Biochemist: The target is the SGNH hydrolase-type esterase domain-containing protein from Lactobacillus porci, and the binder is a 91-residue minibinder.
Target sequence: MAAGLPASKKLVLIGLGTNGYLEKSTITQTVKELKGREIYWINNNVDRDWEESNNELIAEAAKKYKNVHMIDWKNASMDHDEWFADGIHPTEDGIKAMTTLVARTILVDEGLKKF
Starting binder, our first template: MSEEEEDELIKAFSEIFGKPILISYSKVNSARELYEALSSAFSEASKRSRENGGDINDALEIELLEKEDEEDDDDDEIELYVKIGIYRRNQ

In silico complex, binder last:
Amino acid sequence: MAAGLPASKKLVLIGLGTNGYLEKSTITQTVKELKGREIYWINNNVDRDWEESNNELIAEAAKKYKNVHMIDWKNASMDHDEWFADGIHPTEDGIKAMTTLVARTILVDEGLKKF
Amino acid sequence: MSEEEEDELIKAFSEIFGKPILISYSKVNSARELYEALSSAFSEASKRSRENGGDINDALEIELLEKEDEEDDDDDEIELYVKIGIYRRNQ
Repeated sequence: MAAGLPASKKLVLIGLGTNGYLEKSTITQTVKELKGREIYWINNNVDRDWEESNNELIAEAAKKYKNVHMIDWKNASMDHDEWFADGIHPTEDGIKAMTTLVARTILVDEGLKKF
Repeated sequence: MSEEEEDELIKAFSEIFGKPILISYSKVNSARELYEALSSAFSEASKRSRENGGDINDALEIELLEKEDEEDDDDDEIELYVKIGIYRRNQ
């Protein structure tokens, strides 16, 4: 594997958008305040009016900002009703699935696949 | 990890997401331990959201501090520090 790995690497994992509408200004400020970090933003699978708008904003940010990466929880979970207790909060199986998706994404994207 | 970098990150999160309600910091030596740390954080965030009617931000801060002397050690002995913060959305 790679030699001379960085001494430290800062990542931020964000799972916002479950409890209300995201604003584009919130995303812009987040990217500004976390400049120099890799940002992994988990999109949403929630039975709420704001889901589509929030996921569009997250996808747009990942396309616009090179340090923003979307973790597509919606696509991974859309066919798994058993992962959700009330259309919002995950069951124990849902947490396992989300954790697996996030952990694997971080390990692969950061070059830690042997981890 | 630099104290200046840690303070700056916490400050940025606090300005955007509100005050931290849980901060944990653990050394992770394997993919299994990373999984366990993340699973615990997601479980705690879900629990707080259920108890408070969904007022908890689902913001998790993760900092990876990779092992500096990883030359020919290609087993699962990667040492990482994982900082996990759960933040309450601004009131």
No lab measurement stands behind any of this: the structures are computed, and each effect is called from a structure prediction model's score for the interface. Round one is I78F, on the binder's third strand. Is it correct to say that this variant outperforms the template in binding the target?

Structural biologist: Correct; it is predicted to outperform it, so I78F is carried forward. In the template, the binder's Ile78 packs against the target's Phe115. In the new model, Phe78 lies against the target's Leu107 and Leu112 instead. Nearby, the binder's Ile62 picks up the target's Leu11, while Leu80 loses Phe115. A plausible reason is that a large aromatic side chain suits this greasy patch of the target better than a smaller aliphatic one.

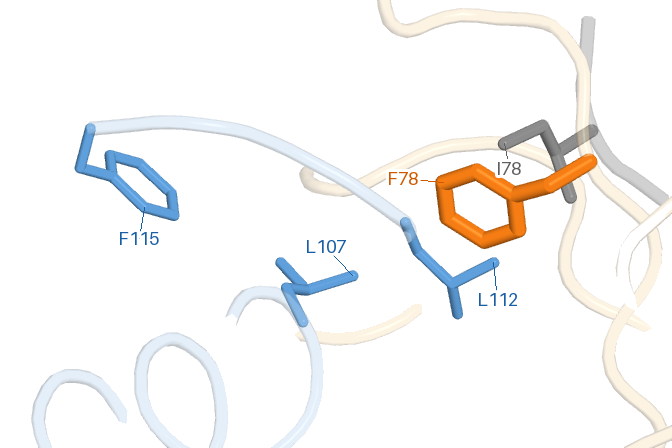
Close-up of I78F, with the old side chain in gray, the new one in orange and the target's Leu107, Leu112 and Phe115 in blue. Throughout, dashed lines are the polar contacts of just the one model drawn; the text counts only contacts that most of the models share.

Biochemist: Next is R50K+D58L. Position 50 is on helix 2 and position 58 on strand 2. How does the pair change affinity for the target?

Structural biologist: It probably raises it, by the prediction, and both mutations join the template. Lys50 does what Arg50 did, resting on the target's His89. Position 58 changes more. Asp58 makes only marginal contact with the target's Gly15 and Leu16, whereas Leu58 pairs backbone to backbone with Gly15 and packs against Leu16. Farther along the strand, the binder's Glu61 gains a salt bridge with the target's Arg37, and Glu63 a hydrogen bond to Ser8. Swapping a charge for a hydrophobic side chain beside Leu16 may well help, but the two mutations were never separated.

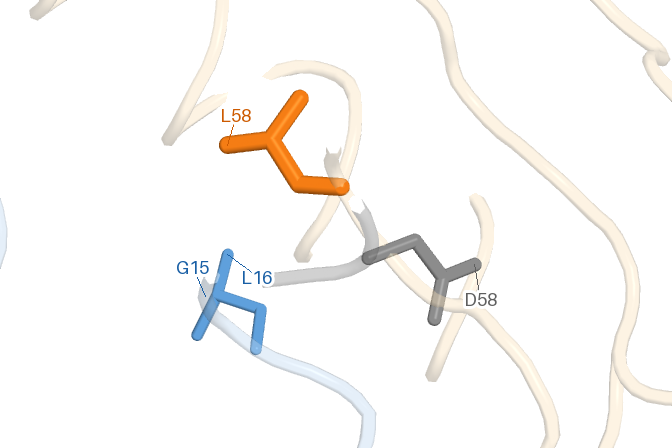
Close-up of D58L, with the target's Gly15 and Leu16.

Biochemist: A59L is the neighboring position on strand 2. What does it do to the binder's affinity for the target?

Structural biologist: Nothing meaningful; the predicted affinity holds steady, and the template keeps Ala59. That alanine just grazes the target's Leu13. Leu59 packs against the target's Ile14, and the binder's Leu64 also comes to rest on Lys9. So there is added contact without a predicted benefit, and the contacts don't say why.

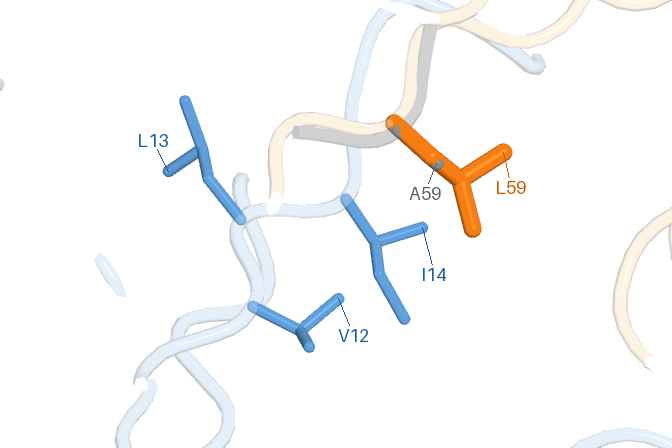
Close-up of A59L, with the target's Val12, Leu13 and Ile14.

Biochemist: Now L64R+L80M, on strands 2 and 3. Is it correct to say that this variant outperforms the template?

Structural biologist: Incorrect; it is predicted to perform on a par, so neither mutation is kept. Leu64 pairs through its backbone with the target's Lys9 and packs on Leu112. Arg64 keeps the backbone pairing but trades Leu112 for Glu110, which it meets with both packing and a salt bridge. At position 80, leucine packs on Leu112, while methionine has only faint contact with Ile106 and Leu112. Perhaps the new charge pairing is offset by the lost hydrophobic contact, though the pair can't tell us which mutation does what.

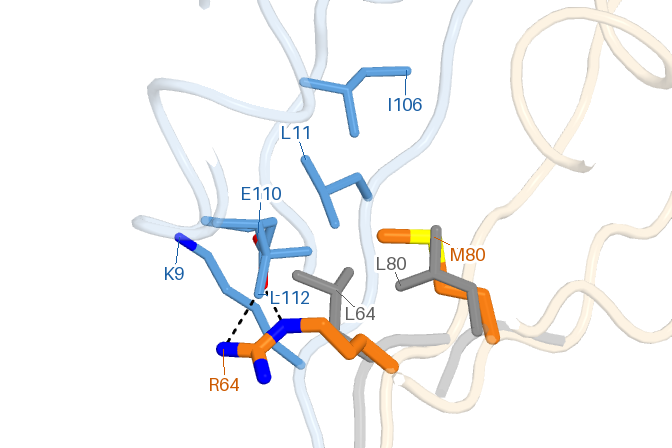
Close-up of L64R and L80M, with the target's Lys9, Leu11, Ile106, Glu110 and Leu112.

Biochemist: Round five combines four mutations: F13I+F17S on helix 1, A31L on helix 2 and L58F on strand 2. How do they change affinity for the target?

Structural biologist: Together they probably lower it, according to the prediction, and the template stays as it was. Phe13 packs on the target's Val12 and Leu34, and Phe17 on Ile14; their replacements, Ile13 and Ser17, hold no steady contact at all. The other two positions gain. Leu31 keeps Leu107 and adds Phe115, and Phe58 keeps its backbone bond to Gly15 while packing on Leu13, Gly15 and Ile42. The likeliest inference is that losing two aromatic anchors on helix 1 costs more than those gains return, but no single mutation can be blamed.

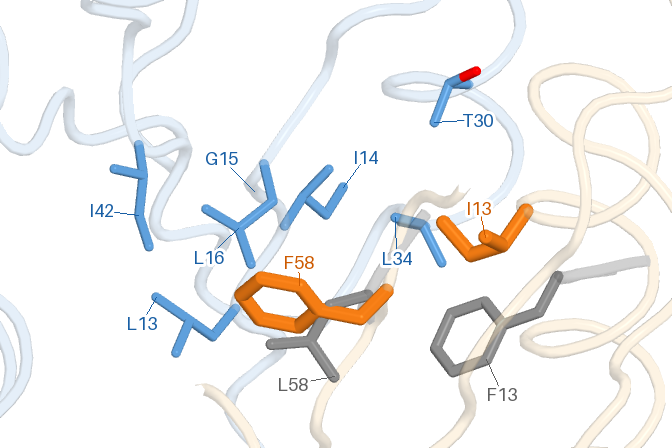
Close-up of L58F and F13I, with the target's Leu13, Ile14, Gly15, Leu16, Thr30, Leu34 and Ile42.

Biochemist: Position 64 again, this time L64I alone. What does it do to the binder's affinity?

Structural biologist: It raises it, in the model's estimate, and Ile64 enters the template. The backbone pairing with the target's Lys9 and the packing on Leu112 both persist, and Ile64 adds contact with Glu110. The side chain is still hydrophobic and of the same size, so its different shape may simply fit better here. That one extra contact is a thin explanation.

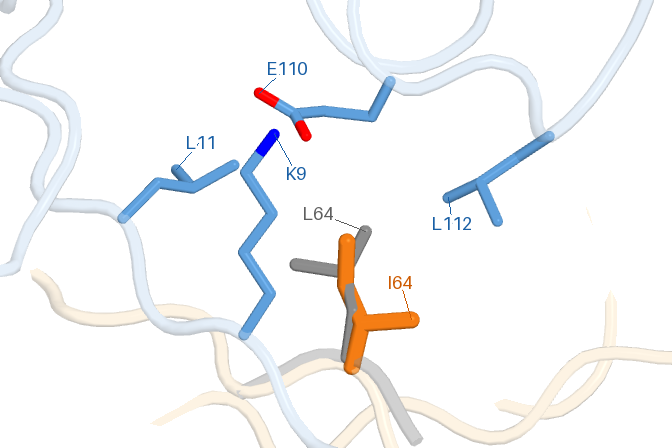
Close-up of L64I, with the target's Lys9, Leu11, Glu110 and Leu112.

Biochemist: L60V, in the middle of strand 2. Is it correct to say that it outperforms the template?

Structural biologist: Incorrect; the two are predicted to be on a par, and Leu60 stays for now. Both leucine and valine pair backbone to backbone with the target's Leu13 and pack on it. The one loss is elsewhere, where the binder's Leu38 no longer packs on Val102. Valine is smaller but still hydrophobic, which may be all this spot asks for.

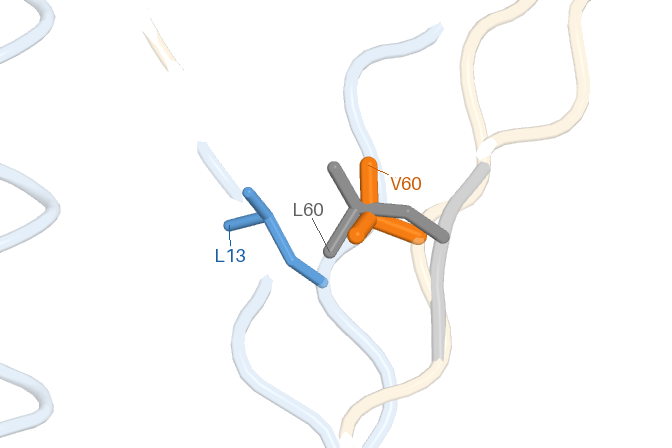
Close-up of L60V, with the target's Leu13.

Biochemist: S39F puts a large aromatic on helix 2. How does it change affinity for the target?

Structural biologist: It probably leaves it unchanged, by the prediction, so the template keeps Ser39. The serine touches only the target's Thr99. Phe39 reaches Ile95, Lys96 and Thr99, and the binder's Phe17 and Asn57 both gain Leu16. Despite the larger contact, no gain is predicted, and the contacts don't show what cancels it.

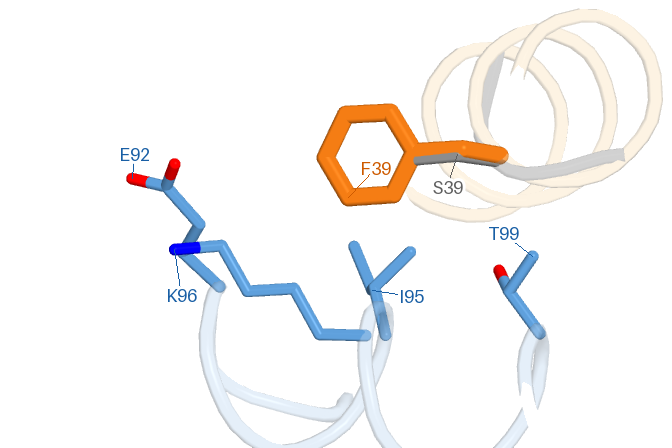
Close-up of S39F, with the target's Glu92, Ile95, Lys96 and Thr99.

Biochemist: Then F42H+G54N, one on helix 2 and one in a loop. What does the pair do to affinity?

Structural biologist: It lowers it by a wide margin in the prediction, and neither mutation is kept. Phe42 sits among the target's Leu13, Ile42, Ile95, Met98, Thr99 and Val102. His42 keeps only Met98 and Thr99, adding a hydrogen bond to Thr99. Asn54, by contrast, gains contacts: its backbone bonds to the target's Asn19, and it packs on Asn19 and His89. The probable culprit is the smaller, more polar histidine in a mostly hydrophobic pocket, though G54N came along with it.

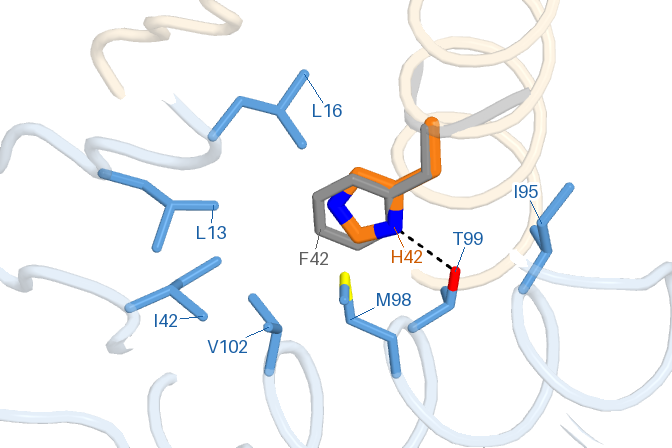
Close-up of F42H, with the target's Leu13, Leu16, Ile42, Ile95, Met98, Thr99 and Val102.

Biochemist: I16L, on helix 1. Is it correct to say that it outperforms the template?

Structural biologist: Incorrect; performance is predicted to be on a par, and Ile16 remains. Isoleucine and leucine pack on the same three target residues, Gln29, Thr30 and Glu33. They are equal in size and both hydrophobic, so a similar result is unsurprising.

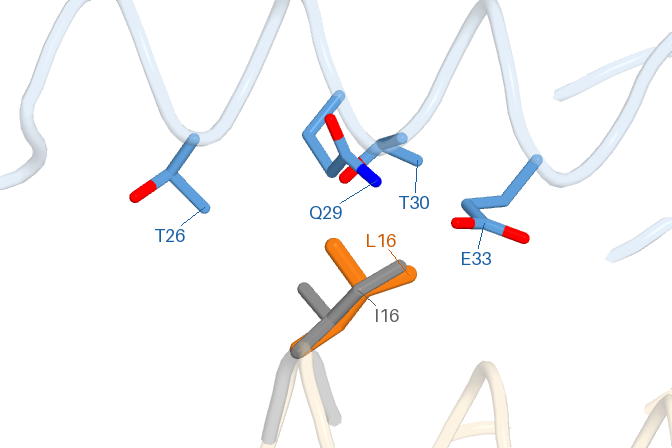
Close-up of I16L, with the target's Thr26, Gln29, Thr30 and Glu33.

Biochemist: Another set of four: L9E+E15Q+I16V on helix 1, with L58P on strand 2. How does it change affinity for the target?

Structural biologist: It probably lowers it, the prediction says, and the template is unchanged. There are gains: Glu9 forms salt bridges with the target's Lys10 and Arg37, where Leu9 made little contact, and Gln15 removes a negative charge that sat close to Glu33. Against that, Val16 loses Gln29, and Pro58 loses the backbone bond that Leu58 makes with Gly15. Proline is generally a poor fit for strand pairing, so L58P is a reasonable suspect, but the four mutations are not separated.

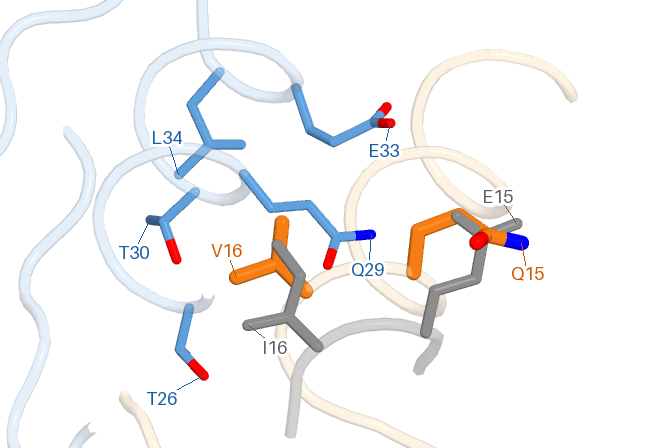
Close-up of I16V and E15Q, with the target's Thr26, Gln29, Thr30, Glu33 and Leu34.

Biochemist: I62Y, back on strand 2. What does this one do to the binder's affinity?

Structural biologist: It lowers it, by the prediction, and Ile62 stays. Tyr62 keeps everything local: the backbone pairing with the target's Leu11 and the packing on it, plus new contact with Ile106 and Glu110. The losses lie elsewhere, with Ala12 leaving Glu33, Asp55 dropping its hydrogen bond to Asn19, and Glu61 leaving Val12. The bulkier side chain may disturb the fit around it, but the contacts at position 62 alone would not lead you to expect a worse result.

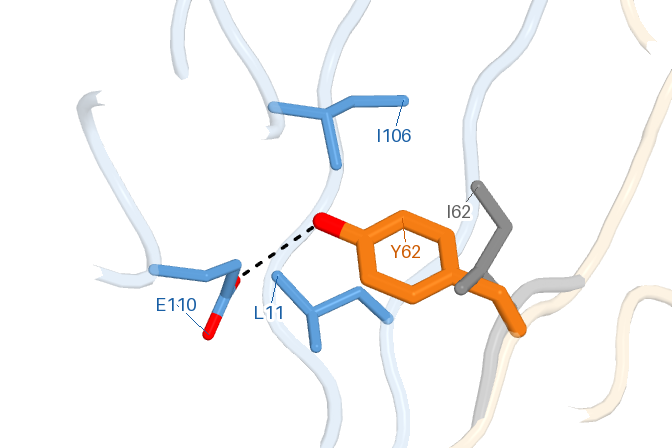
Close-up of I62Y, with the target's Leu11, Ile106 and Glu110.

Biochemist: S49R+L58Y, on helix 2 and strand 2. Is it correct to say that this variant outperforms the template?

Structural biologist: Incorrect; it is predicted to underperform, and both mutations are dropped. Ser49 hydrogen-bonds to the target's His89, while Arg49 only packs against it. Tyr58 keeps the backbone bond to Gly15 and gains packing on Gly15 and Ile42, but the binder's Phe42 loses its own contact with Ile42. Perhaps the large tyrosine takes over surface that Phe42 was using. The two mutations can't be judged apart.

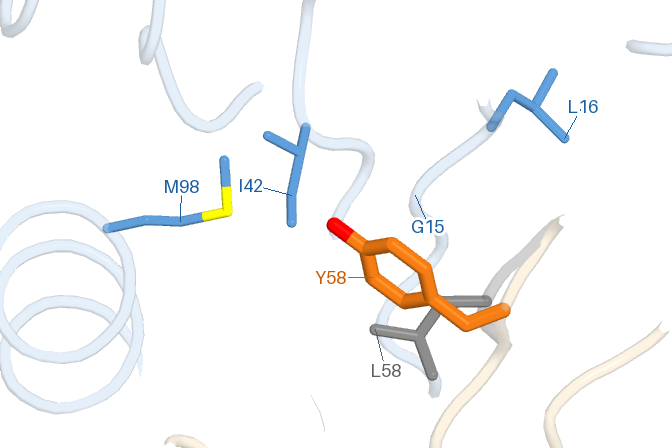
Close-up of L58Y, with the target's Gly15, Leu16, Ile42 and Met98.

Biochemist: Next is A12K+E15K on helix 1, S49Q on helix 2 and L60V on strand 2. How does the set change affinity for the target?

Structural biologist: It probably raises it, as modelled, and all four mutations enter the template. Ala12 packs on the target's Glu33, and Glu15 sits near it with the same negative charge. Lys12 and Lys15 both form salt bridges with Glu33, and Lys12 also hydrogen-bonds to its backbone. Gln49 still touches His89, giving up Ser49's hydrogen bond there for new ones to Thr18 and the backbone of Leu16. Val60 keeps the contacts of Leu60, and L60V alone was neutral earlier. Replacing repulsion with attraction at Glu33 is a sensible explanation, but S49Q could contribute as well.

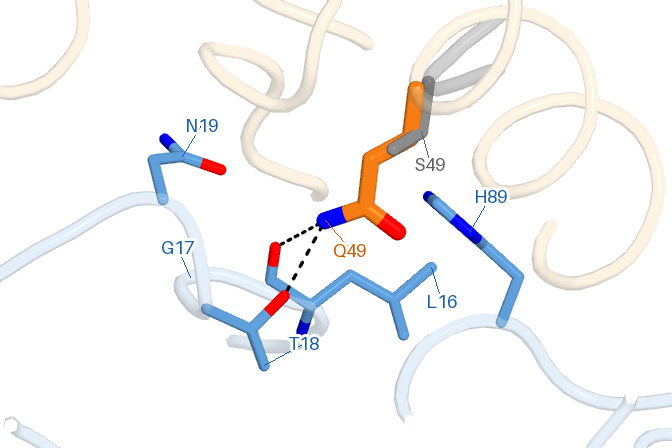
Close-up of S49Q, with the target's Leu16, Gly17, Thr18, Asn19 and His89.

Biochemist: I16T+G54Y+V60Y+F78L spans helix 1, a loop and strands 2 and 3. What does it do to affinity?

Structural biologist: It lowers it, and the predicted drop is large, so none of the four is kept. Thr16 barely reaches the target's Thr26 and Thr30, where Ile16 packs on Gln29, Thr30 and Glu33. Tyr54 loses the backbone bond that Gly54 makes to Asn19. The salt bridges from Lys12 and Lys15 to Glu33 vanish too. Tyr60 and Leu78 keep the contacts of the residues they replace. The small, more polar Thr16 may loosen helix 1, but the blame can't be divided with confidence.

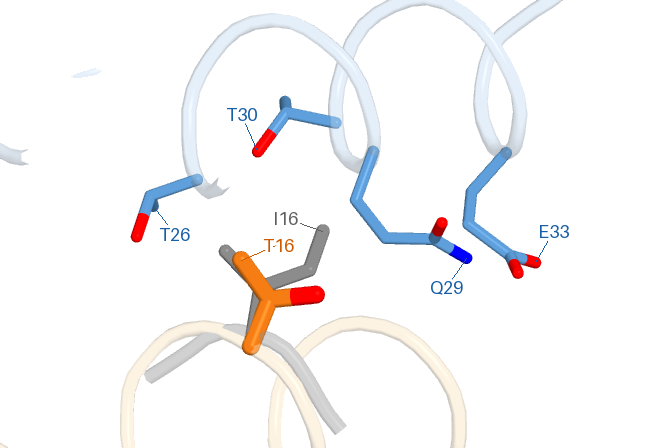
Close-up of I16T, with the target's Thr26, Gln29, Thr30 and Glu33.

Biochemist: S39F returns, now on the updated template. Is it correct to say that it outperforms it?

Structural biologist: Incorrect; it is again predicted to be on a par, and Ser39 stays. Phe39 once more extends from Thr99 to Ile95 and Lys96 on the target. This time the binder's Phe42 gives up Ile95, and Ser46 gives up Pro90, so the new contact may partly replace old ones.

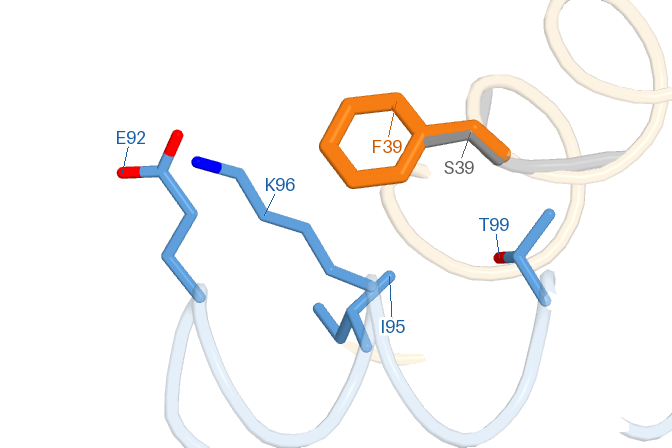
Close-up of S39F, with the target's Glu92, Ile95, Lys96 and Thr99.

Biochemist: Which design stands at the end?

Structural biologist: The template from the A12K+E15K+S49Q+L60V round, which also carries I78F, R50K, D58L and L64I. It is predicted to bind far better than the starting design.
Final binder: MSEEEEDELIKKFSKIFGKPILISYSKVNSARELYEALSSAFSEASKRQKENGGDINLAVEIEILEKEDEEDDDDDEFELYVKIGIYRRNQ

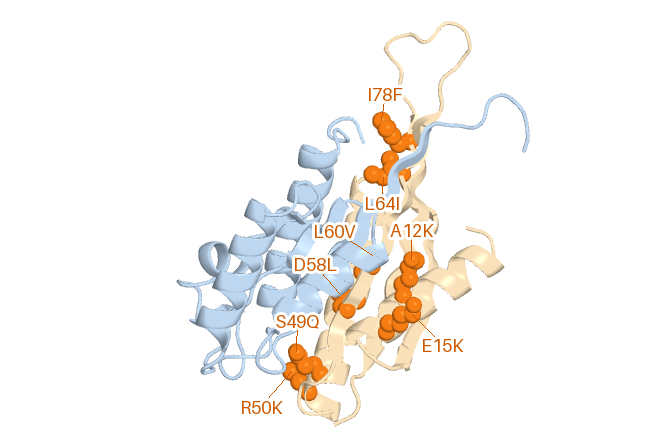
The whole final complex, with the target in pale blue, the binder in pale orange and the side chains that differ from the start as orange spheres.

Biochemist: So what does this target want from a binder?

Structural biologist: The predictions favor a hydrophobic core with charges matched around it. On helix 2, keep a large aromatic at position 42, in the pocket lined by the target's Leu13, Ile42, Ile95, Met98 and Val102; the set with histidine there fared far worse. On helix 1, Phe13 and Phe17 look worth keeping, and position 16 accepts isoleucine or leucine, while the sets with valine or threonine did worse.

Biochemist: And the strands?

Structural biologist: Strand 2 should keep its backbone pairing with the target's edge, from Lys9 to Gly15. Along it, the predictions favor isoleucine at 62 over tyrosine, isoleucine at 64 over leucine, and either leucine or valine at 60. Leucine at 58 came in with a winning pair, while phenylalanine, proline and tyrosine there all appeared in losing sets. On strand 3, phenylalanine at 78 is favored over isoleucine, against the greasy patch around Leu112 and Phe115.

Biochemist: Where does charge belong?

Structural biologist: Opposite the target's Glu33, lysines at 12 and 15 look better than alanine and glutamate, though they arrived together with S49Q. Avoid negative charge there, and avoid polar replacements in the hydrophobic core. Nor is extra contact a goal in itself: A59L and S39F both add it, and neither is predicted to help.